# Designing an antibody Fv against a rhodanese-like domain-containing protein from Haloferula

Target sequence: MPADKLPDPASGFELSVKDVEALAPAIASGELCLVDCREQDEWDFNRITGATLVPLSSFAEAAEQVVNANKPTIVYCHHGIRSMRAASWLRSRGLEQSWSMRGGIDAWSDQIDSAVPKY

Starting Fv, with the heavy and light chains each numbered sequentially: VH: EVQLVESGGGLVQPGGSLRLSCAASGFTFSDYEMHWVRQAPGKGLEWVAYINLLSGSTSYADSVKGRFTISADTSKNTAYLQMNSLRAEDTAVYYCARSPLFGSGGDRLDYWGQGTLVTVSS VL: DIQMTQSPSSLSASVGDRVTITCRASQSIFSSLAWYQQKPGKAPKLLIYSASSLQSGVPSRFSGSRSGTDFTLTISSLQPEDFATYYCQQSEDDPYTFGQGTKVEIK

Computed backbone of the complex, before any changes:
């Protein structure tokens, strides 16, 4: 789905894994940013195609480029808890079109791509 | 100076309700998540709930789901724990604690209040 | 839920001893592990976060390490003020479970 079909940010902070799957063309084109906010060792184990690693441990510094790009941004982590913090912070810095993927890469593995291992 | 001050504890009968407050000062409240952690007499620590102050997102321990509600009023820099349908096993000192939104290794409870005692007894 | 198994449940040691406390997670939590100290009648105090990062103001005799799902808190030279109960807590996934605690008693 095109990036301009994203929900009103005021309606919530989360997108489902099915919503994110539908946005895959926009992620691939660079119209949307997909951010993995997990740590490097988690990224080395698995990841979602098209994601950029921006670890939560250094997020305030490492995410400056994400804020400056000023594109709609979807953040994920393992289960959607850390990414809720990241998405909330991005909005507080002016990136209003920031969402957390509900259920994280764990839900992605279950519902979208079973080739992504679970942990 | 960072301060977290719990209040609202006391003696209550089983099935009763209490609301705990955690008044925060000395830091930017919305830069943190607020947590409740409890400790039964002579026992270890048990995480109870958290709230993200930017999004309002919450999470609860299984032992309190459906009975307890965490909330916050950011205009008052105060977090709350509404405790309903109280049971004897809810008897504990209840601490509020804060966790920075960011930092290495996820959540860390870097400052704790003094605790407030809740006694559930008939 | 992620279970944290802490050992030993208690220990006695002399001032100057090297003390080691362990926690094992029931599944991978990577480095999402914190250690807390609690003295009687007081709130817990954060010592270590991210498995091995020392919290500001905590003496350097405290250190943390990780090997797979096994985590260790070490006090390199026990001091009288280290008499306390120590807890680990995982923060990988809610509920954010604690270990059952280790009481350190000074001989």
């Amino acid at each position: 789905m095109p990036a301009d079909k994203l929900p009103d940010p005021a309606s919530g902070f989360e997108l489902s894994v099915k919503d994110v799957e539908a946005l895959a063309p926009a992620i691939a084109s660079g119209e949307l940013c997909l951010v993995d906010c997990r740590e490097q060792d988690e990224w080395d184990f698995n990841r979602i195609t098209g994601a950029t690693l921006v670890p939560l441990s250094s997020f305030a510094e490492a995410a400056e480029q994400v804020v400056n790009a000023n594109k709609p941004t979807i953040v994920y982590c393992h289960h959607g808890i850390r990414s809720m913090r990241a998405a909330s912070w991005l909005r507080s810095r002016g990136l209003e079109q920031s969402w957390s993927m509900r259920g994280g890469i764990d839900a992605w593995s279950d519902q979208i791509d079973s080739a992504v291992p679970k942990y | 100076e960072v301060q977290l001050v719990e209040s609202g504890g006391g003696l209550v009968q089983p099935g009763g309700s209490l609301r705990l407050s955690c008044a925060a000062s000395g830091f930017t409240f919305s830069d943190y998540e607020m947590h409740w952690v409890r400790q039964a007499p002579g026992k270890g620590l048990e995480w109870v709930a958290y709230i993200n102050l930017l999004s309002g997102s919450t999470s609860y321990a299984d032992s309190v789901k459906g009975r307890f509600t965490i909330s916050a009023d950011t205009s008052k820099n105060t977090a709350y724990l509404q405790m309903n349908s109280l049971r004897a096993e809810d008897t504990a000192v209840y601490y509020c604690a804060r966790s920075p939104l960011f930092g290495s290794g996820g959540d860390r409870l870097d400052y704790w209040g003094q605790g407030t005692l809740v006694t559930v007894s008939s | 839920d992620i279970q944290m198994t802490q050992s030993p449940s208690s220990l006695s040691a002399s001032v100057g001893d090297r003390v080691t406390i362990t926690c094992r997670a029931s599944q991978s939590i990577f480095s999402s592990l914190a250690w807390y100290q609690q003295k009687p009648g007081k709130a817990p105090k954060l010592l270590i976060y991210s498995a091995s990062s020392l919290q500001s103001g905590v003496p350097s005799r405290f250190s943390g390490s990780r090997s797979g799902t096994d985590f260790t808190l070490t006090i390199s030279s026990l001091q009288p003020e280290d008499f306390a109960t120590y807890y680990c807590q995982q923060s990988e996934d809610d509920p954010y479970t604690f270990g059952q605690g280790t009481k350190v008693e000074i001989k």

All structures and binding outcomes here are computational predictions, and none has been measured in an experiment.

## CDR-L3 and CDR-H3 near the target's arginines

Trial 1. What does light Glu92 to Asp do? This CDR-L3 glutamate forms a salt bridge with target Arg82 and a hydrogen bond with His78, while lying near the like-charged Glu42.

Result: The design ranks far better and becomes the incumbent, carrying Asp92 forward. Aspartate keeps those interactions, packs against target His78 and adds a hydrogen bond to His79. Light Ser28, light Tyr96 and heavy Leu54 also gain packing, although heavy Tyr50 loses its contact with target Ile81. The shorter acid probably fits this polar site more closely, letting the Fv settle.

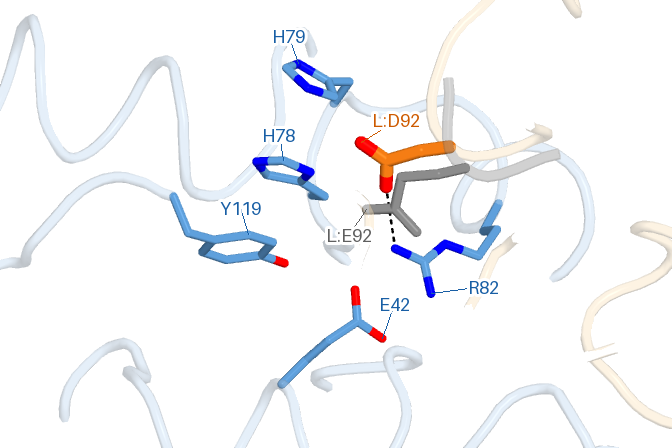
Light Glu92 to Asp, with the old side chain in gray, the new one in orange, and target Glu42, His78, His79, Arg82 and Tyr119 in blue. Throughout, dashed lines are the polar contacts of just the one model drawn; some don't hold up in repeat predictions, and the text doesn't count them.

Trial 2. How does heavy Leu101 to Val fare? In CDR-H3, the leucine rests against target Arg85.

Result: Computed binding goes down, so leucine stays. Valine only grazes Arg85, and neighbouring heavy Phe102 loses its packing on target Leu56. The smaller side chain appears to lack the necessary reach.

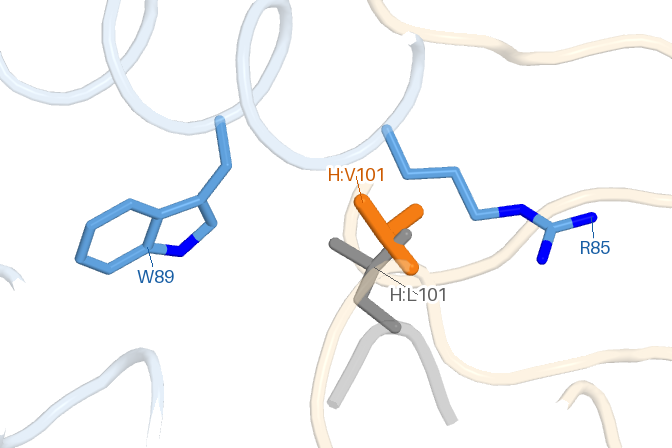
Heavy Leu101 to Val, shown with target Arg85 and Trp89.

Trial 3. What follows from light Asp92 to Tyr? The aspartate pairs with target Arg82 and hydrogen-bonds to His78 and His79, close to Glu42.

Result: This mutation is expected to reduce affinity greatly, and Asp92 remains. Tyrosine hydrogen-bonds to target Glu42, His78 and Tyr119 and packs widely, but gives up the salt bridge and the His79 bond. Light Ser28, light Phe30 and heavy Leu54 each lose packing too. A compact acid seems more valuable here than a bulky ring with many contacts.

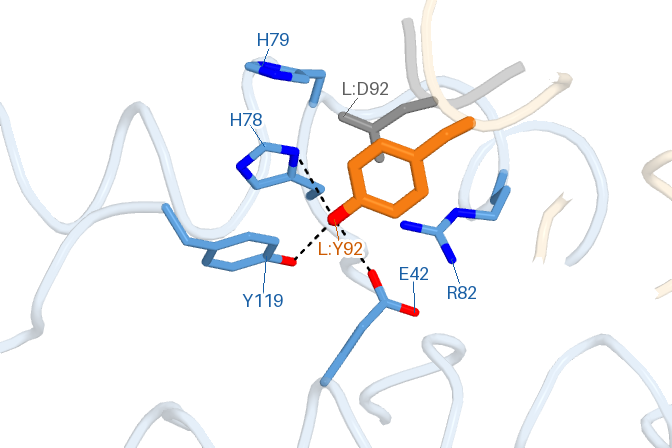
Light Asp92 to Tyr, beside target Glu42, His78, His79, Arg82 and Tyr119.

## CDR-H2 and the other loops around the site

Trial 4. What happens with heavy Asn52 to Ile? This CDR-H2 asparagine makes only faint contact with Arg85 and Ser88 on a target helix.

Result: The design ranks better, and Ile52 joins the incumbent. Isoleucine packs on target Met84 and Arg85. Methionine and the hydrocarbon stem of arginine offer a nonpolar surface, which plausibly suits it better than a polar amide.

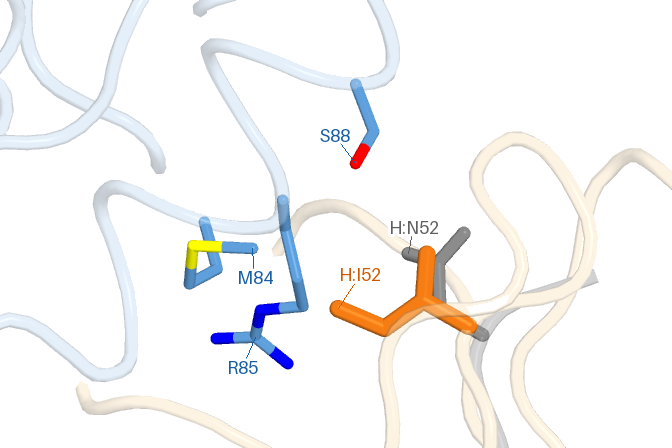
Heavy Asn52 to Ile, with target Met84, Arg85 and Ser88.

Trial 5. Does light Ser32 to Gly matter? The serine, in CDR-L1, just brushes target Arg82.

Result: Computed binding is about the same, and the incumbent keeps serine. Glycine makes no lasting contact with the target, suggesting that the original touch contributes little.

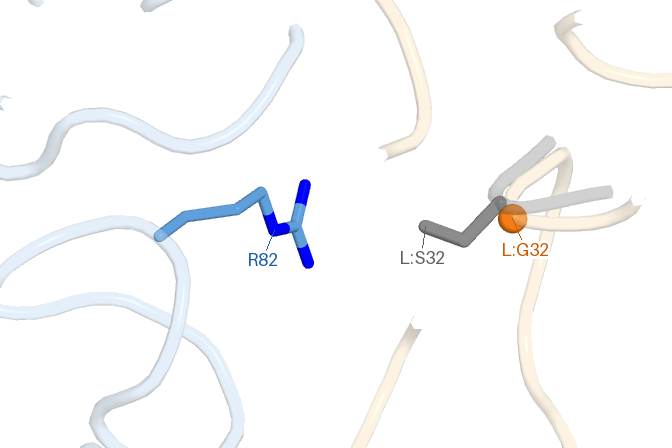
Light Ser32 to Gly, shown with target Arg82.

Trial 6. What about heavy Gly103 to Ser? This CDR-H3 glycine lies at the fringe of target Leu56 and Ser57, scarcely touching them.

Result: The ranking hardly moves, so glycine stays. Serine meets the same residues just as lightly, and its hydroxyl apparently finds no useful partner.

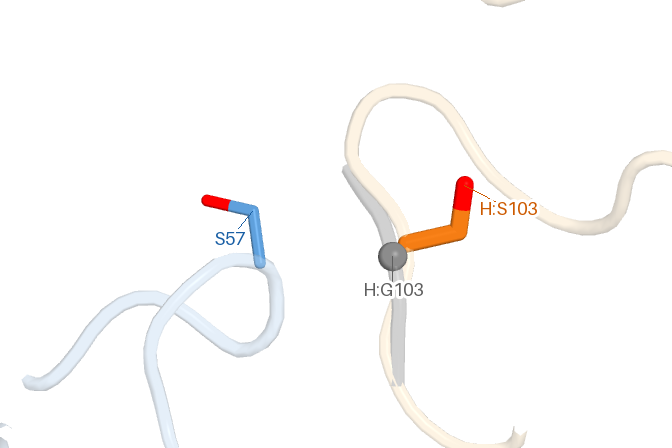
Heavy Gly103 to Ser, near target Ser57.

Trial 7. What comes of heavy Ser55 to Leu? The CDR-H2 serine packs on target Phe13 and hydrogen-bonds to Ser88.

Result: The mutation is expected to reduce affinity and is dropped. Leucine packs on target Phe13, Met84 and Ser88, but its side chain cannot hydrogen-bond, and heavy Ile52 loses contact with Met84. The added bulk may simply take over a surface that its neighbour already covers, at the cost of a polar bond.

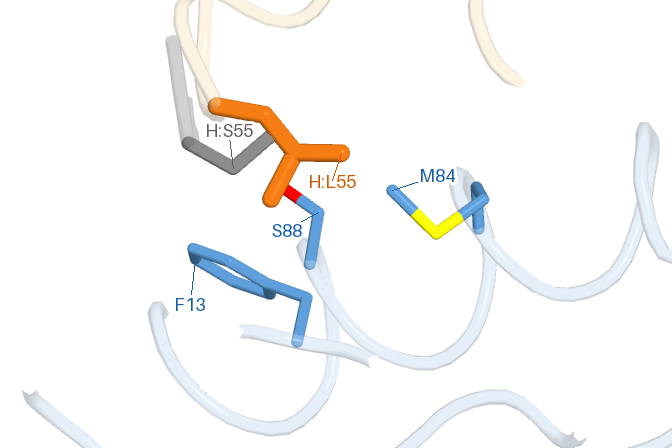
Heavy Ser55 to Leu, with target Phe13, Met84 and Ser88.

Trial 8. How does heavy Ser57 to Asp compare? This CDR-H2 serine sits in marginal contact with target Met84.

Result: The design ranks about level with the incumbent, which retains serine. Aspartate packs on Met84, and heavy Gly103 gains a backbone hydrogen bond with the target's own Ser57. These added contacts do not explain the flat outcome, though methionine offers an acid no complementary charge.

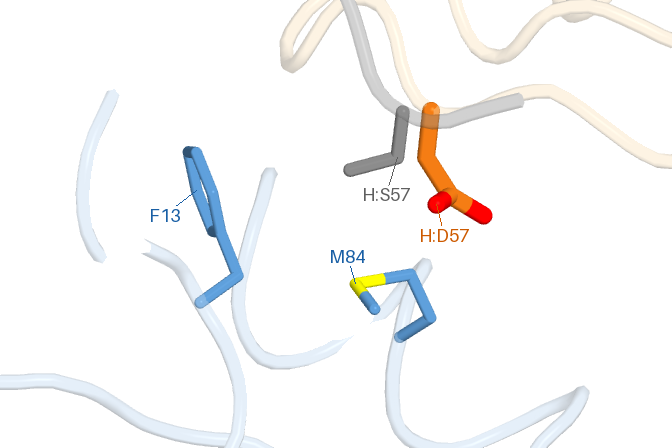
Heavy Ser57 to Asp, beside target Phe13 and Met84.

## CDR-H3 and the target's acidic and hydrophobic surfaces

Trial 9. What is the effect of heavy Gly105 to Tyr? This CDR-H3 glycine has no consistent contact with the target.

Result: Computed binding goes up, and Tyr105 is carried into the incumbent. The ring packs against target Glu39, Asp41 and Glu42, and the residue hydrogen-bonds to Asp41. Tyrosine probably suits this acidic patch because it covers unused surface and can donate a hydrogen bond without adding negative charge.

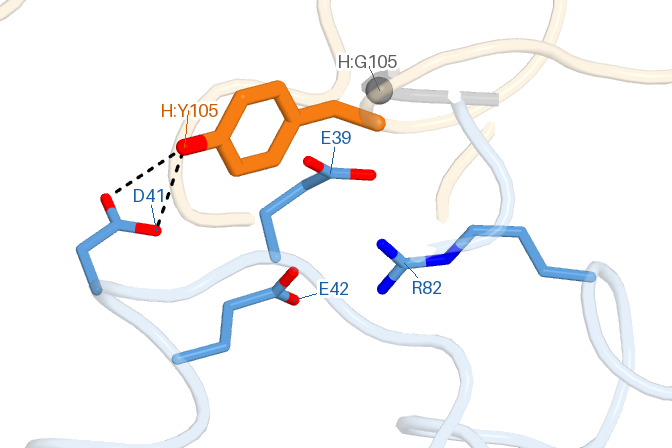
Heavy Gly105 to Tyr, with target Glu39, Asp41, Glu42 and Arg82.

Trial 10. Where does heavy Phe102 to Asp lead? The CDR-H3 phenylalanine lies against a hydrophobic patch formed by target Leu56, Phe59, Ala60 and Trp89.

Result: The design ranks far worse, leaving Phe102 in place. Aspartate only skims Ala60 and Trp89. Heavy Tyr105 picks up target Ser57, but heavy Tyr50 and Ile52 lose their hold on target Arg85. A short, charged side chain likely leaves the patch poorly covered and unsettles the surrounding interface.

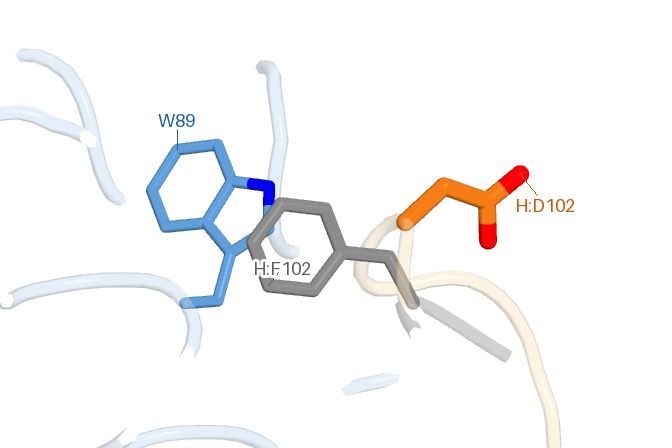
Heavy Phe102 to Asp near target Trp89, with the old binder laid onto the new pose.

Trial 11. Does light Asp94 to Thr make a difference? This CDR-L3 aspartate packs on target Ile81.

Result: Affinity is expected to stay about the same, and aspartate is kept. Threonine also packs on Ile81, while heavy Ser104 gains a backbone hydrogen bond to target Arg82. The charge at light position 94 seems dispensable.

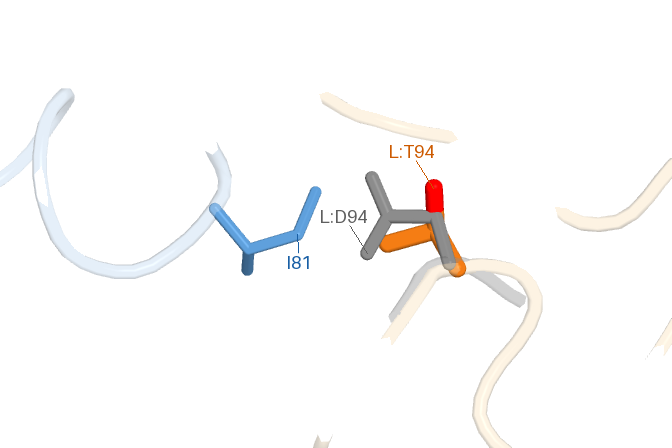
Light Asp94 to Thr, beside target Ile81.

Trial 12. How does heavy Phe102 to Leu turn out? The ring covers target Leu56, Phe59, Ala60 and Trp89.

Result: Computed binding is essentially unchanged, so the incumbent keeps phenylalanine. Leucine reaches the same residues. Elsewhere, heavy Gly103 and Tyr105 gain hydrogen bonds, while heavy Tyr50 loses one and heavy Leu54 and Ser104 lose some packing. Together with the aspartate trial, this suggests that the patch needs hydrophobic bulk, which need not be aromatic.

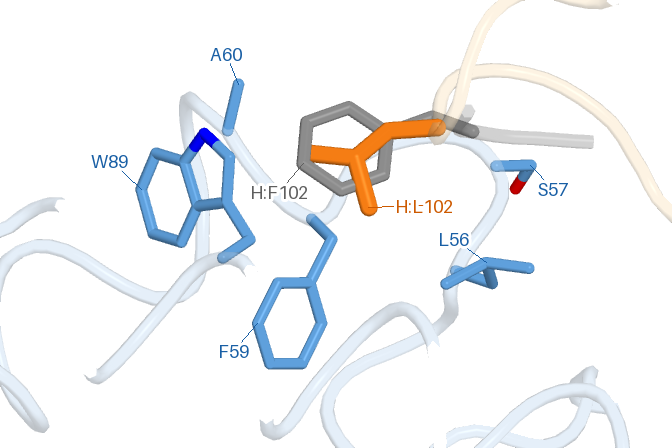
Heavy Phe102 to Leu, with target Leu56, Ser57, Phe59, Ala60 and Trp89.

## CDR-H2 and CDR-H3 near Met84 and Glu39

Trial 13. What does heavy Ile52 to Asp change? The isoleucine nestles against target Met84 and Arg85.

Result: Computed binding goes down sharply, and Ile52 stays. Aspartate makes only glancing contact with target Arg85 and Ser88 and forms no salt bridge. Heavy Tyr50 also loses its contacts with Arg85, and heavy Leu101 its packing on target Trp89. As the asparagine comparison suggests, this spot seems to reward nonpolar packing, despite the positive charge nearby.

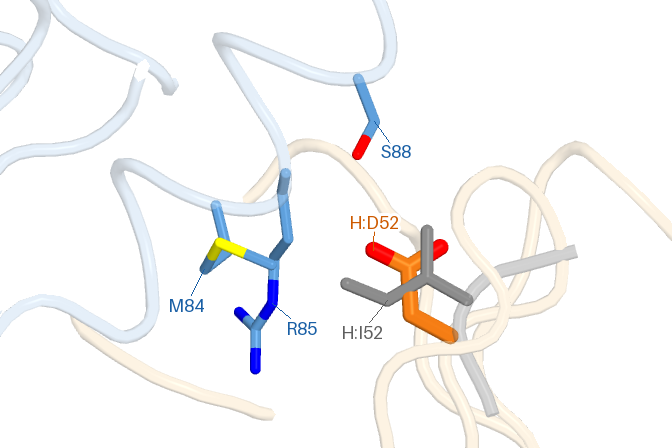
Heavy Ile52 to Asp, shown with target Met84, Arg85 and Ser88.

Trial 14. What happens with heavy Ser104 to Ala? This CDR-H3 serine rests on target Glu39.

Result: The two designs rank about equally, and serine is retained. Alanine preserves the contact, so the hydroxyl probably adds little.

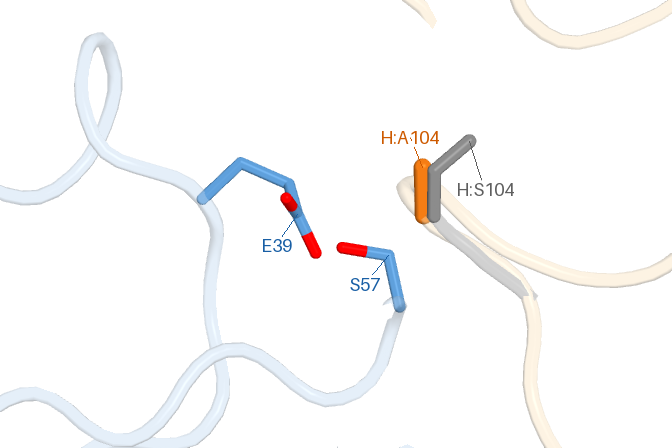
Heavy Ser104 to Ala, near target Glu39 and Ser57.

## What this target wants from a binder

The best design combines light Glu92 to Asp, heavy Asn52 to Ile and heavy Gly105 to Tyr. It ranks far better than the start, and its interface is predicted with confidence.

Final sequence: VH: EVQLVESGGGLVQPGGSLRLSCAASGFTFSDYEMHWVRQAPGKGLEWVAYIILLSGSTSYADSVKGRFTISADTSKNTAYLQMNSLRAEDTAVYYCARSPLFGSYGDRLDYWGQGTLVTVSS VL: DIQMTQSPSSLSASVGDRVTITCRASQSIFSSLAWYQQKPGKAPKLLIYSASSLQSGVPSRFSGSRSGTDFTLTISSLQPEDFATYYCQQSDDDPYTFGQGTKVEIK

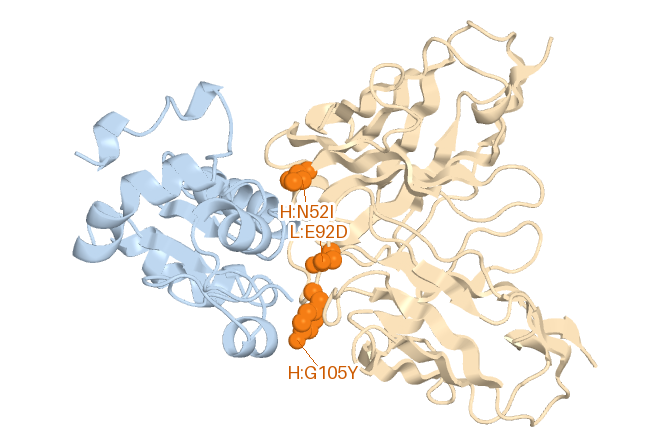
The final complex, with the target in pale blue, the binder in pale orange and side chains that differ from the start as orange spheres.

The predictions favor a short acid at light 92, facing target His78, His79 and Arg82, and a tyrosine at heavy 105 against the acidic patch. They favor hydrophobic side chains at heavy 52, over target Met84 and Arg85, and at heavy 102, where phenylalanine or leucine covers the patch around target Trp89. Heavy 101 does better with leucine's reach, and heavy 55 with a small hydrogen-bonding serine.

The model also shows heavy Glu33 and Asp107 forming salt bridges with target Arg85, heavy Tyr50 and light Tyr96 hydrogen-bonding to it, and heavy Leu54 and light Phe30 supplying packing, though none of these was mutated. The substitutions tried at light 32 and 94 and heavy 57, 103 and 104 make little predicted difference.

The predictions argue against aspartate at heavy 52 or 102, shortening heavy 101, and bulky replacements at light 92 or heavy 55, where extra packing comes at the expense of existing polar bonds.